Substitutions in a minibinder directed at a bacterial DUF3037 domain-containing protein

Target, the DUF3037 domain-containing protein: MPAPPEQQPSGAGAGAAADGAPREIFQYAILRAVPSLPRGEALNVGVVLHSRRHRFLAARTHVDRERLAALDPGLDLEALERHLAGVERIAAGDPSAGAVAQLDRSDRFGWLTAPSSALVQPSPVHTGLCDDPAATLDRLYAELVAPPAR

Starting minibinder, 71 residues: MSEREEYRKLLKELVDASDEASFYLSDKEDRKEFIREMREFRSSRNIKDQIEEMKRIIKFLKEVKERSEKR

Co-folded model of the target and the binder:
Amino acid sequence: MPAPPEQQPSGAGAGAAADGAPREIFQYAILRAVPSLPRGEALNVGVVLHSRRHRFLAARTHVDRERLAALDPGLDLEALERHLAGVERIAAGDPSAGAVAQLDRSDRFGWLTAPSSALVQPSPVHTGLCDDPAATLDRLYAELVAPPAR
Amino acid sequence: MSEREEYRKLLKELVDASDEASFYLSDKEDRKEFIREMREFRSSRNIKDQIEEMKRIIKFLKEVKERSEKR
Repeated sequence: MPAPPEQQPSGAGAGAAADGAPREIFQYAILRAVPSLPRGEALNVGVVLHSRRHRFLAARTHVDRERLAALDPGLDLEALERHLAGVERIAAGDPSAGAVAQLDRSDRFGWLTAPSSALVQPSPVHTGLCDDPAATLDRLYAELVAPPAR
Repeated sequence: MSEREEYRKLLKELVDASDEASFYLSDKEDRKEFIREMREFRSSRNIKDQIEEMKRIIKFLKEVKERSEKR
């Protein structure tokens, strides 16, 4: 008996959950602290995620002060933390965060993933599909930015 | 002042100026010019060129900030 298609009927037939939650394109970038451009050493300090169809833009950031101080003892960690707090506020569209925070989501994402900071460098933009952009951001943050498990 | 000392001084100034820029860069063409200059700075690996590029960016941001404050 030949094997059925790899898209098993149980997957498709149980796809009421898949049919009930449409997956939409999202984009994300990693934010990296680069204390010295000539040396190029980097540590992940955040993720910015955008989904136009879900009307979603947010960032999550973390500064591991111990690891960054070990990488560059002269790095101004307070300035880095202030910058990343600004990233989160711009992503949220908090009008108190200034002119860029008042742009639409696509333009704010463009700013946050452009080289607009001397200390923080964005990765290339990556794409995927998700049905819950907030949960996807939390997962990416946990995988890429949060301190690794002991 | 050595090149390393000048680099660190300018980098500190550029960090402050660029963080502040998000507050007043309301004009689309000014944002594009800023990002273009920052991309140029970050693609260079020559410390002397990086110093000159930081000076240009800091000067540009001061000029834009002054225009925004006149209104």

The site combined a helical region of the target, including His83, Val100 and Trp111, with the stretch from Ala114 to Gln121 and nearby Leu37. The starting binder covered it with its first two helices. All structures and changes in binding came from computational assessment of predicted interfaces, and none was measured. Each round was compared with the parent sequence, the best design up to that point.

1. Ser22→Pro/Ile35→Phe changed a helix 1 serine that touched target Val100 and Trp111, and a helix 2 isoleucine lying against target Trp111 and Ala114 to Ser116. The pair was predicted to strengthen binding and was carried forward. Pro22 kept the backbone hydrogen bonds to target Ala99 and Val100 and also reached Ile90. Phe35 retained the isoleucine's partners, and binder Met38 gained target Pro115. Fuller nonpolar packing around Trp111 probably helped, although neither substitution was tested alone.

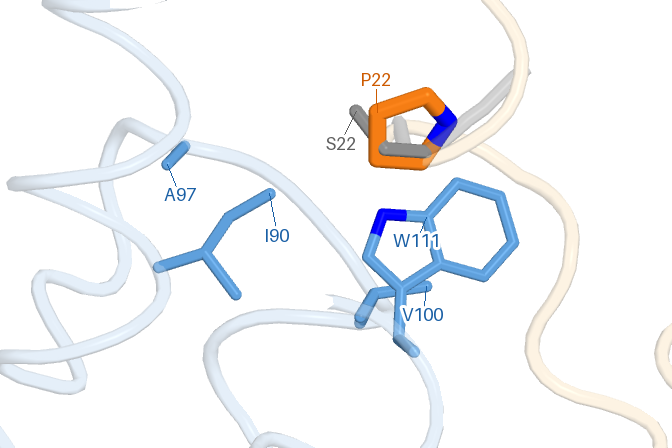
Ser22→Pro, with the old side chain in gray, the new one in orange, and target Ile90, Ala97, Val100 and Trp111 in blue. The close-ups each come from a single predicted structure, whose polar contacts are dashed; the discussion ignores those that don't recur across predictions.

2. Leu11→His/Asp19→Thr/Phe23→Gln/Arg42→Trp involved both helices. Leu11 had grazed target Ala118, Asp19 had hydrogen-bonded to target His83, Phe23 had rested on target Ala97 and Gly98, and Arg42 on target Pro115 and Gln121. The change increased the binder's predicted affinity, and this variant became the parent sequence. Trp42 lay against target Val34, Leu37, Ala118, Leu119 and Gln121, while Thr19 kept the His83 bond. New hydrogen bonds reached the target backbone: from Trp42 to Ser117, His11 to Ala118, Gln23 to Ser96 and Ala97, and the unchanged Tyr7 to Leu37. Covering a hydrophobic patch and satisfying exposed backbone groups may both have contributed.

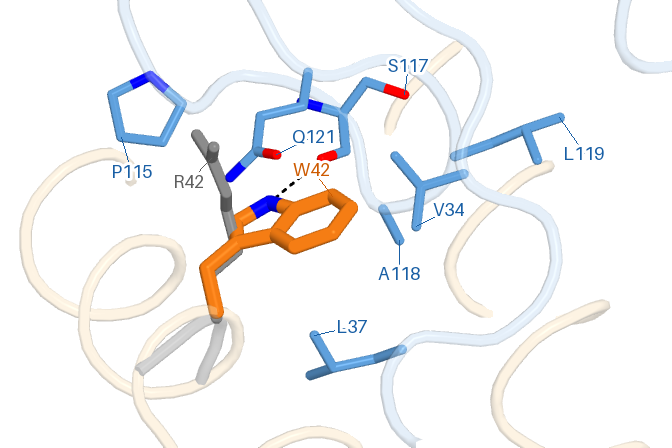
Arg42→Trp among target Val34, Leu37, Pro115, Ser117, Ala118, Leu119 and Gln121.

3. Arg8→Lys/Ser18→Phe/Pro22→Lys/Gln50→Glu replaced the proline seated against target Ile90, Val100 and Trp111, and a helix 3 glutamine touching target Leu37. Arg8 had only brushed target Asp72, and Ser18 the target's Ser116 to Ala118. Predicted binding afterward was far weaker. No reliable complex emerged, so new contacts could not be assigned. Charge in a nonpolar pocket and crowding at position 18 were both possible causes.

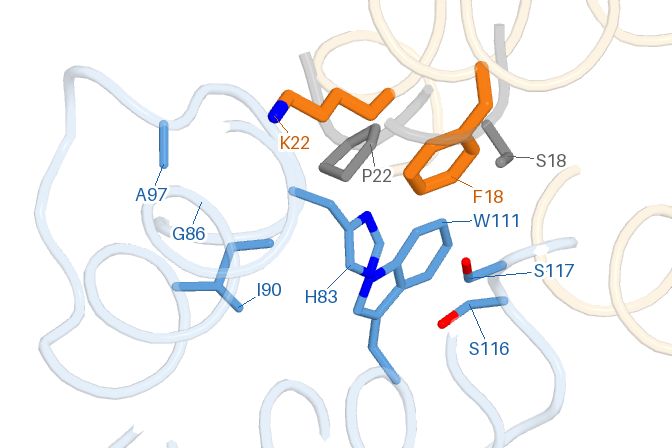
Pro22→Lys and Ser18→Phe, overlaid on the parent pose, near target His83, Ile90, Trp111 and Ser116.

4. Tyr24→Ile/Arg31→His/Phe34→Met/Phe35→Met centered on the helix 2 residues around target Trp111. Arg31 had also touched target Leu103, Phe34 target Ser116, and Phe35 target Ala114 and Pro115, whereas Tyr24 scarcely reached target Ala99. The set was expected to weaken binding greatly. His31 and Met34 still met Trp111, but Met35 kept only Ala114. Binder Pro22 lost target Val100, Thr19 lost its hydrogen bond, and binder Asp16 sat near the like-charged target Asp76. Exchanging rigid rings for flexible chains may have shifted the whole interface.

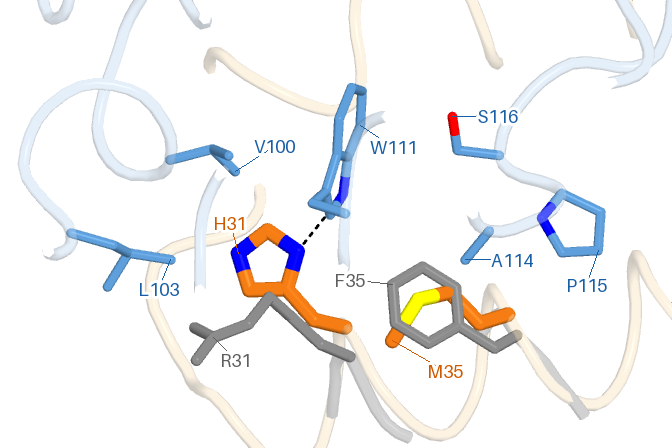
Phe35→Met and Arg31→His beside target Val100, Leu103, Trp111, Ala114 and Pro115.

5. Tyr7→Phe/Leu14→Ile/Arg31→Asn/Phe34→Tyr altered a tyrosine that bonded to the target's Leu37 backbone and touched its Pro38, a leucine on target Ala118, and neighbors of target Trp111. The change decreased the binder's computed affinity. Phe7, lacking the hydroxyl, made no stable contact, and binder His11 and Val15 lost their packing against Ala118, although Ile14 kept it. Asn31 hydrogen-bonded to Trp111, and Tyr34 to the target's Ser116 backbone, but neither packed against the tryptophan. The new bonds apparently did not repay these losses.

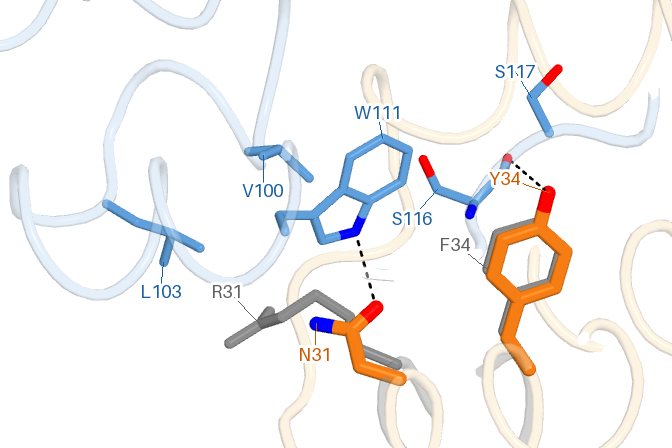
Phe34→Tyr and Arg31→Asn with target Leu103, Trp111 and Ser116.

6. Pro22→Phe/Gln23→Leu replaced the proline in the target's Ile90, Val100 and Trp111 pocket and the glutamine bonded to its Ser96 and Ala97 backbone. Modelled binding after these substitutions was weaker. Phe22 additionally reached target Gly86 and Ala97, but Leu23 could not form the side-chain hydrogen bonds, and binder Thr19 lost its bond to target His83. The larger ring may have displaced helix 1 even as it touched more of the target.

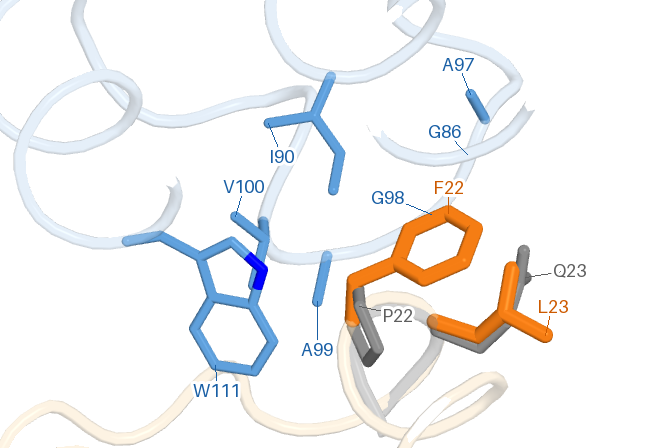
Pro22→Phe and Gln23→Leu with target Gly86, Ile90, Ala97 to Val100, and Trp111.

7. Pro22→Lys/Phe34→Arg changed residues that both contacted target Trp111, the proline also meeting target Ile90 and Val100, and the phenylalanine target Ser116. The pair was predicted to weaken binding severely. The binder could not be placed with confidence. Positive charges on this largely nonpolar surface would probably have been costly to bury.

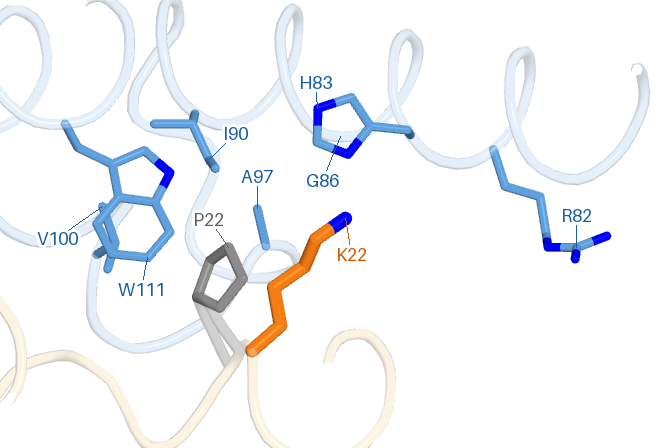
Pro22→Lys, superimposed on the parent pose, near target His83, Ile90, Val100 and Trp111.

8. Gln23→His/Phe41→Leu exchanged the glutamine bonded to target Ser96, Ala97 and Ala99, and a helix 2 ring lying on target Leu37 and Ala118. The change did not appreciably alter predicted affinity, and the parent sequence was retained. His23 traded the hydrogen bonds for packing against target Ala97 and Gly98, while Leu41 kept Leu37. The glutamine's bonds therefore appeared replaceable.

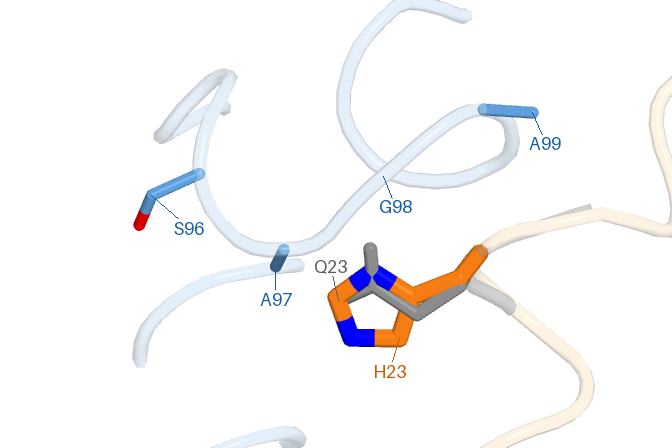
Gln23→His alongside target Ser96, Ala97, Gly98 and Ala99.

9. Lys12→Asn/Pro22→Lys/Phe35→Leu/Phe41→Asn involved a lysine salt-bridged to target Asp76, the proline and phenylalanine flanking target Trp111, and the ring on target Leu37 and Ala118. Computed binding afterward was much weaker. Asn12 had no lasting partner, Lys22 lost Trp111, and Asn41 hardly reached Leu37. Neither Leu35 nor binder Met38 held target Pro115. Reduced hydrophobic contact was a likely cause, perhaps compounded by the missing salt bridge.

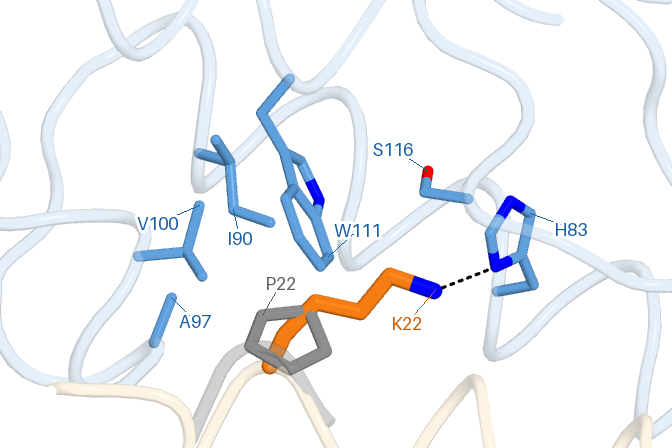
Pro22→Lys with target Ile90, Ala97, Val100 and Trp111.

10. Leu25→Met/Arg39→Ala changed a loop residue touching target Trp111 and a helix 2 residue touching target Pro115. The pair was expected to leave binding essentially unchanged and was not adopted. Met25 kept Trp111, which binder Ala21 now also met, while Ala39 only skimmed Pro115. Methionine seemed an adequate nonpolar replacement, and the arginine's contact seemed to matter little.

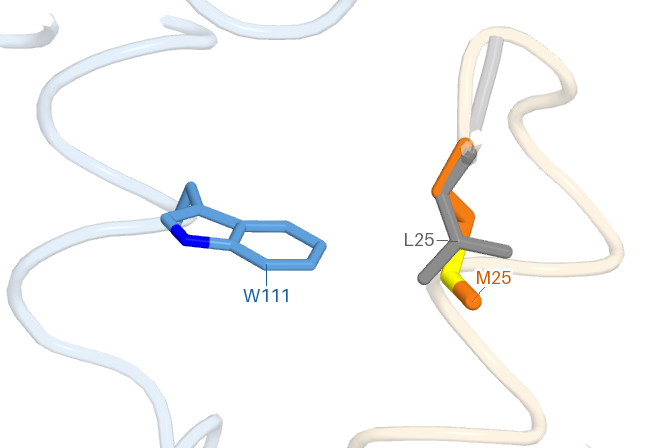
Leu25→Met next to target Trp111.

11. Lys12→His/Gln23→Arg replaced the lysine paired with target Asp76 and the glutamine bonded to the target's Ser96 and Ala97 backbone. The change left modelled affinity about where it was, so the parent sequence stood. His12 hydrogen-bonded to Asp76, and Arg23 kept the bonds to target Ser96 and Ala99. Each new polar side chain probably did enough of its predecessor's work.

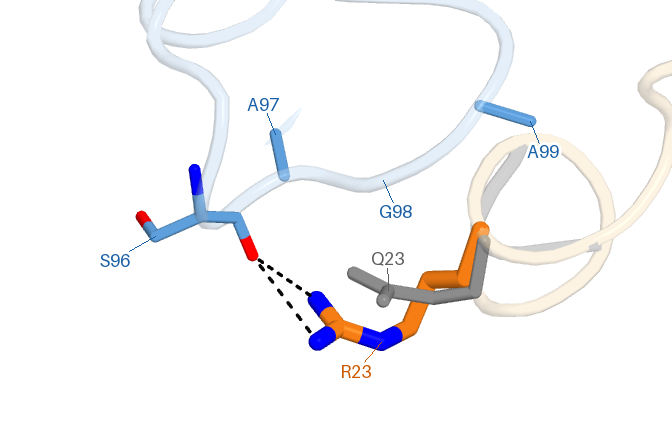
Gln23→Arg beside target Ser96 to Ala99.

12. His11→Tyr/Pro22→Ser/Gln23→Phe/Trp42→Phe restored the starting residues beside the target's Ser96 to Val100 segment. It also changed the histidine bonded to target Ala118 and the tryptophan spanning target Val34, Leu37 and Leu119. Predicted binding afterward was far weaker. Tyr11 kept the Ala118 bond, but Ser22 lost target Ile90, and Phe23 the glutamine's side-chain bonds. Phe42 lost target Val34, Leu119 and the Ser117 bond, and binder Tyr7 disengaged. Phenylalanine's smaller ring and lack of an NH donor plausibly explained part of the decline.

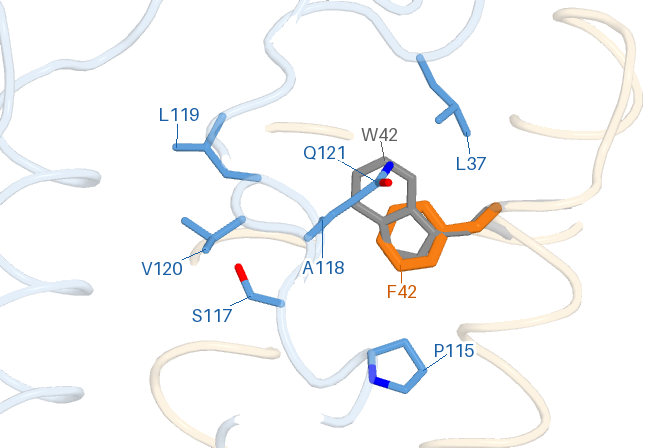
Trp42→Phe with target Leu37, Pro115 and Ser117 to Gln121.

13. Tyr7→Ala/Val15→Ile/Ala21→Ser/Phe35→Ile changed the tyrosine at target Leu37 and Pro38, the valine on target Ala118 and Leu119, an alanine just within reach of target Trp111, and the ring on target Trp111, Ala114 and Pro115. The set was predicted to weaken binding sharply. It yielded no dependable binding geometry. Removing aromatic side chains from separate parts of the interface may have been responsible, but there were no contacts to confirm this.

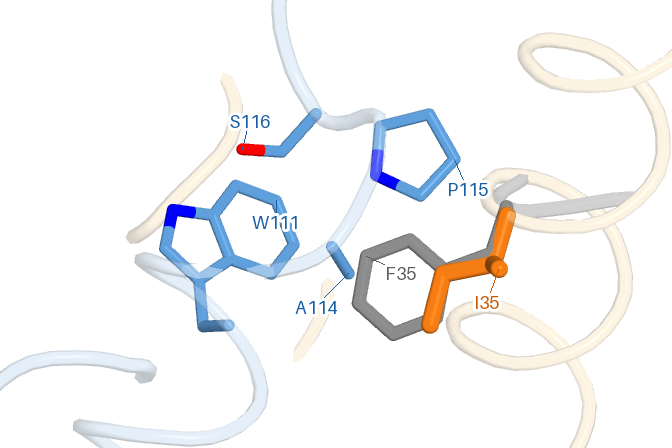
Phe35→Ile, laid onto the parent pose, with target Trp111, Ala114, Pro115 and Ser116.

14. Val15→Gly/Tyr24→Phe altered the valine against target Ala118 and Leu119 and the tyrosine at the edge of target Ala99. The change made little difference to computed affinity and was not kept. Both new residues touched the target only lightly, binder Phe41 lost Ala118, and binder Trp42 lost Leu119. However, binder Ser18 now met target Ser117 and bonded to the Ala118 backbone, which may have compensated.

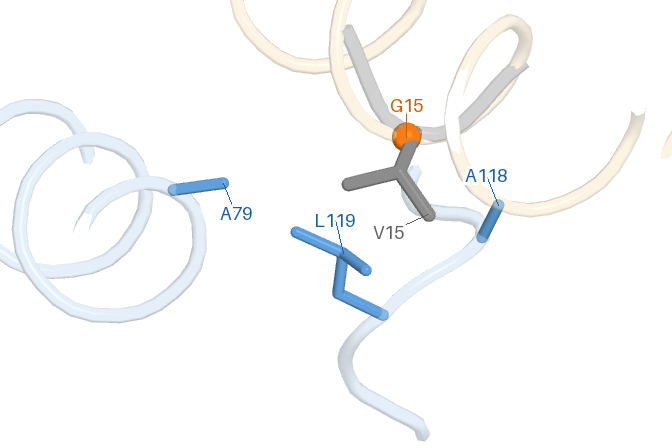
Val15→Gly near target Ala79, Ala118 and Leu119.

15. Leu14→Ile/Val15→Glu/Arg31→Trp/Phe35→Leu replaced helix 1 residues resting on target Ala118 and helix 2 residues resting on target Trp111. Binding after these substitutions was predicted to be much weaker. No trustworthy arrangement of the complex was found. A carboxylate facing target Ala118 and Leu119, or a poorer fit around Trp111, could have accounted for this.

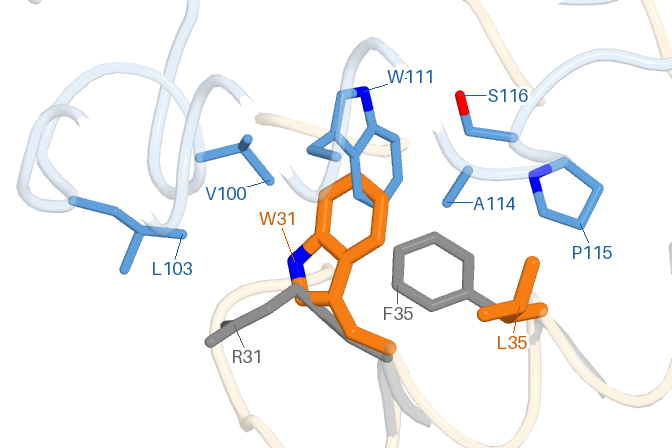
Arg31→Trp and Phe35→Leu, overlaid on the parent pose, with target Leu103, Trp111, Ala114 and Pro115.

16. Pro22→Asp/Gln23→Leu changed the proline touching target Ile90, Val100 and Trp111 and the glutamine bonded to target Ser96 and Ala97. The pair was expected to weaken binding. Asp22 kept the proline's partners, but Leu23 retained only the backbone bond to target Ala99. Binder Thr19 lost its hydrogen bond, and binder His11 and Phe41 their packing against target Ala118. Burying an acid was probably unfavorable, although Leu23, shared with round 6, could also have contributed.

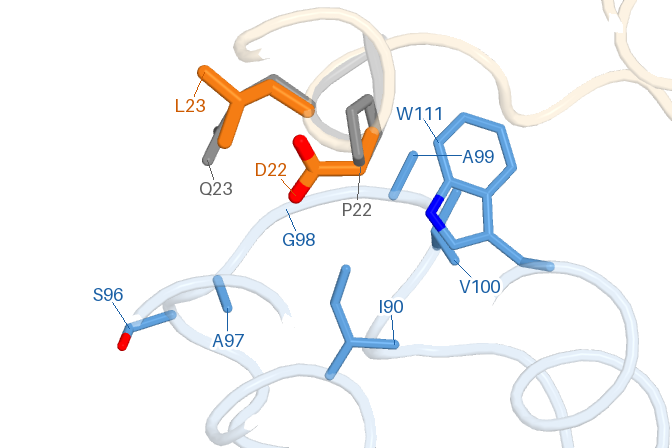
Pro22→Asp and Gln23→Leu with target Ile90, Ser96 to Val100, and Trp111.

17. Leu25→Ser/Phe34→Trp changed the loop leucine on target Trp111 and the phenylalanine on target Trp111 and Ser116. The change greatly decreased the binder's predicted affinity. Neither new residue held Trp111: Ser25 merely brushed target Ala99 and Val100, and Trp34 kept only Ser116. Binder Tyr7 also lost its contacts, and Gln23 its bond to target Ser96. Uncovering the target tryptophan was a likely cause.

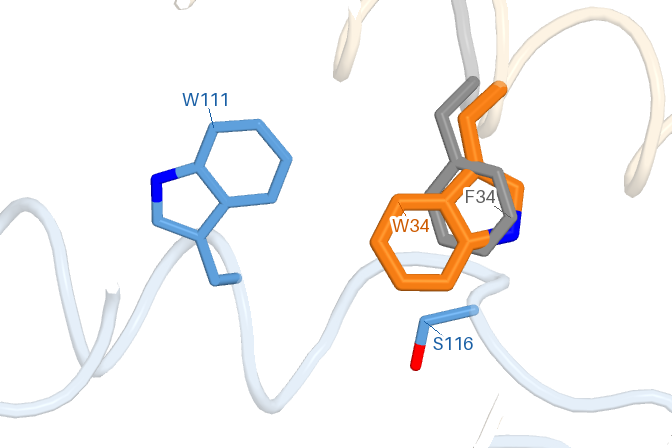
Phe34→Trp beside target Trp111 and Ser116.

The best design overall came from round 2. It combined Ser22→Pro/Ile35→Phe with Leu11→His/Asp19→Thr/Phe23→Gln/Arg42→Trp, had a confidently modelled interface, and was predicted to bind more strongly than the starting design.

Final sequence: MSEREEYRKLHKELVDASTEAPQYLSDKEDRKEFFREMREFWSSRNIKDQIEEMKRIIKFLKEVKERSEKR

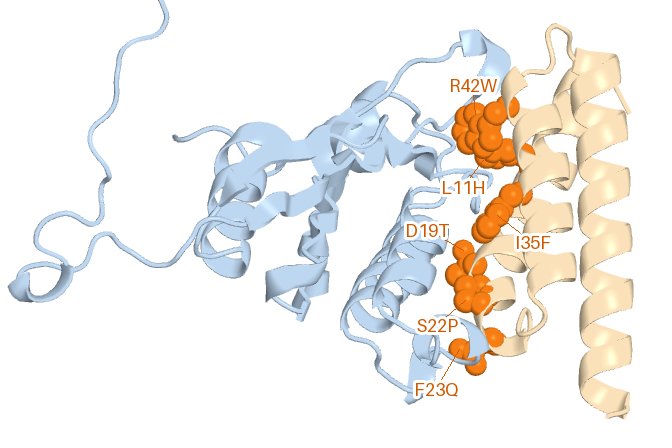
The whole final complex, with the target in pale blue, the binder in pale orange, and side chains that differ from the start as orange spheres.

The predictions favored a binder that covered two hydrophobic areas of the target. Around target Ile90, Val100 and Trp111, they favored a compact, uncharged proline at binder position 22, leucine or methionine at 25, and phenylalanines at 34 and 35, with Arg31 alongside. Around target Val34, Leu37, Ala118 and Leu119, they favored rings that could both pack and hydrogen-bond to the target backbone, namely binder Trp42, His11 and Tyr7. Because substitutions always came in groups, these individual preferences remained inferences.

Binder positions 12 and 23 accepted some other polar side chains, 41 accepted leucine, 39 alanine, 24 phenylalanine and 15 glycine, all without predicted gain. The predictions disfavored designs with a charged or bulky residue at 22, an acid at 15, a small polar residue at 25 or 41, or replacements for the aromatic residues at 7, 34, 35 and 42.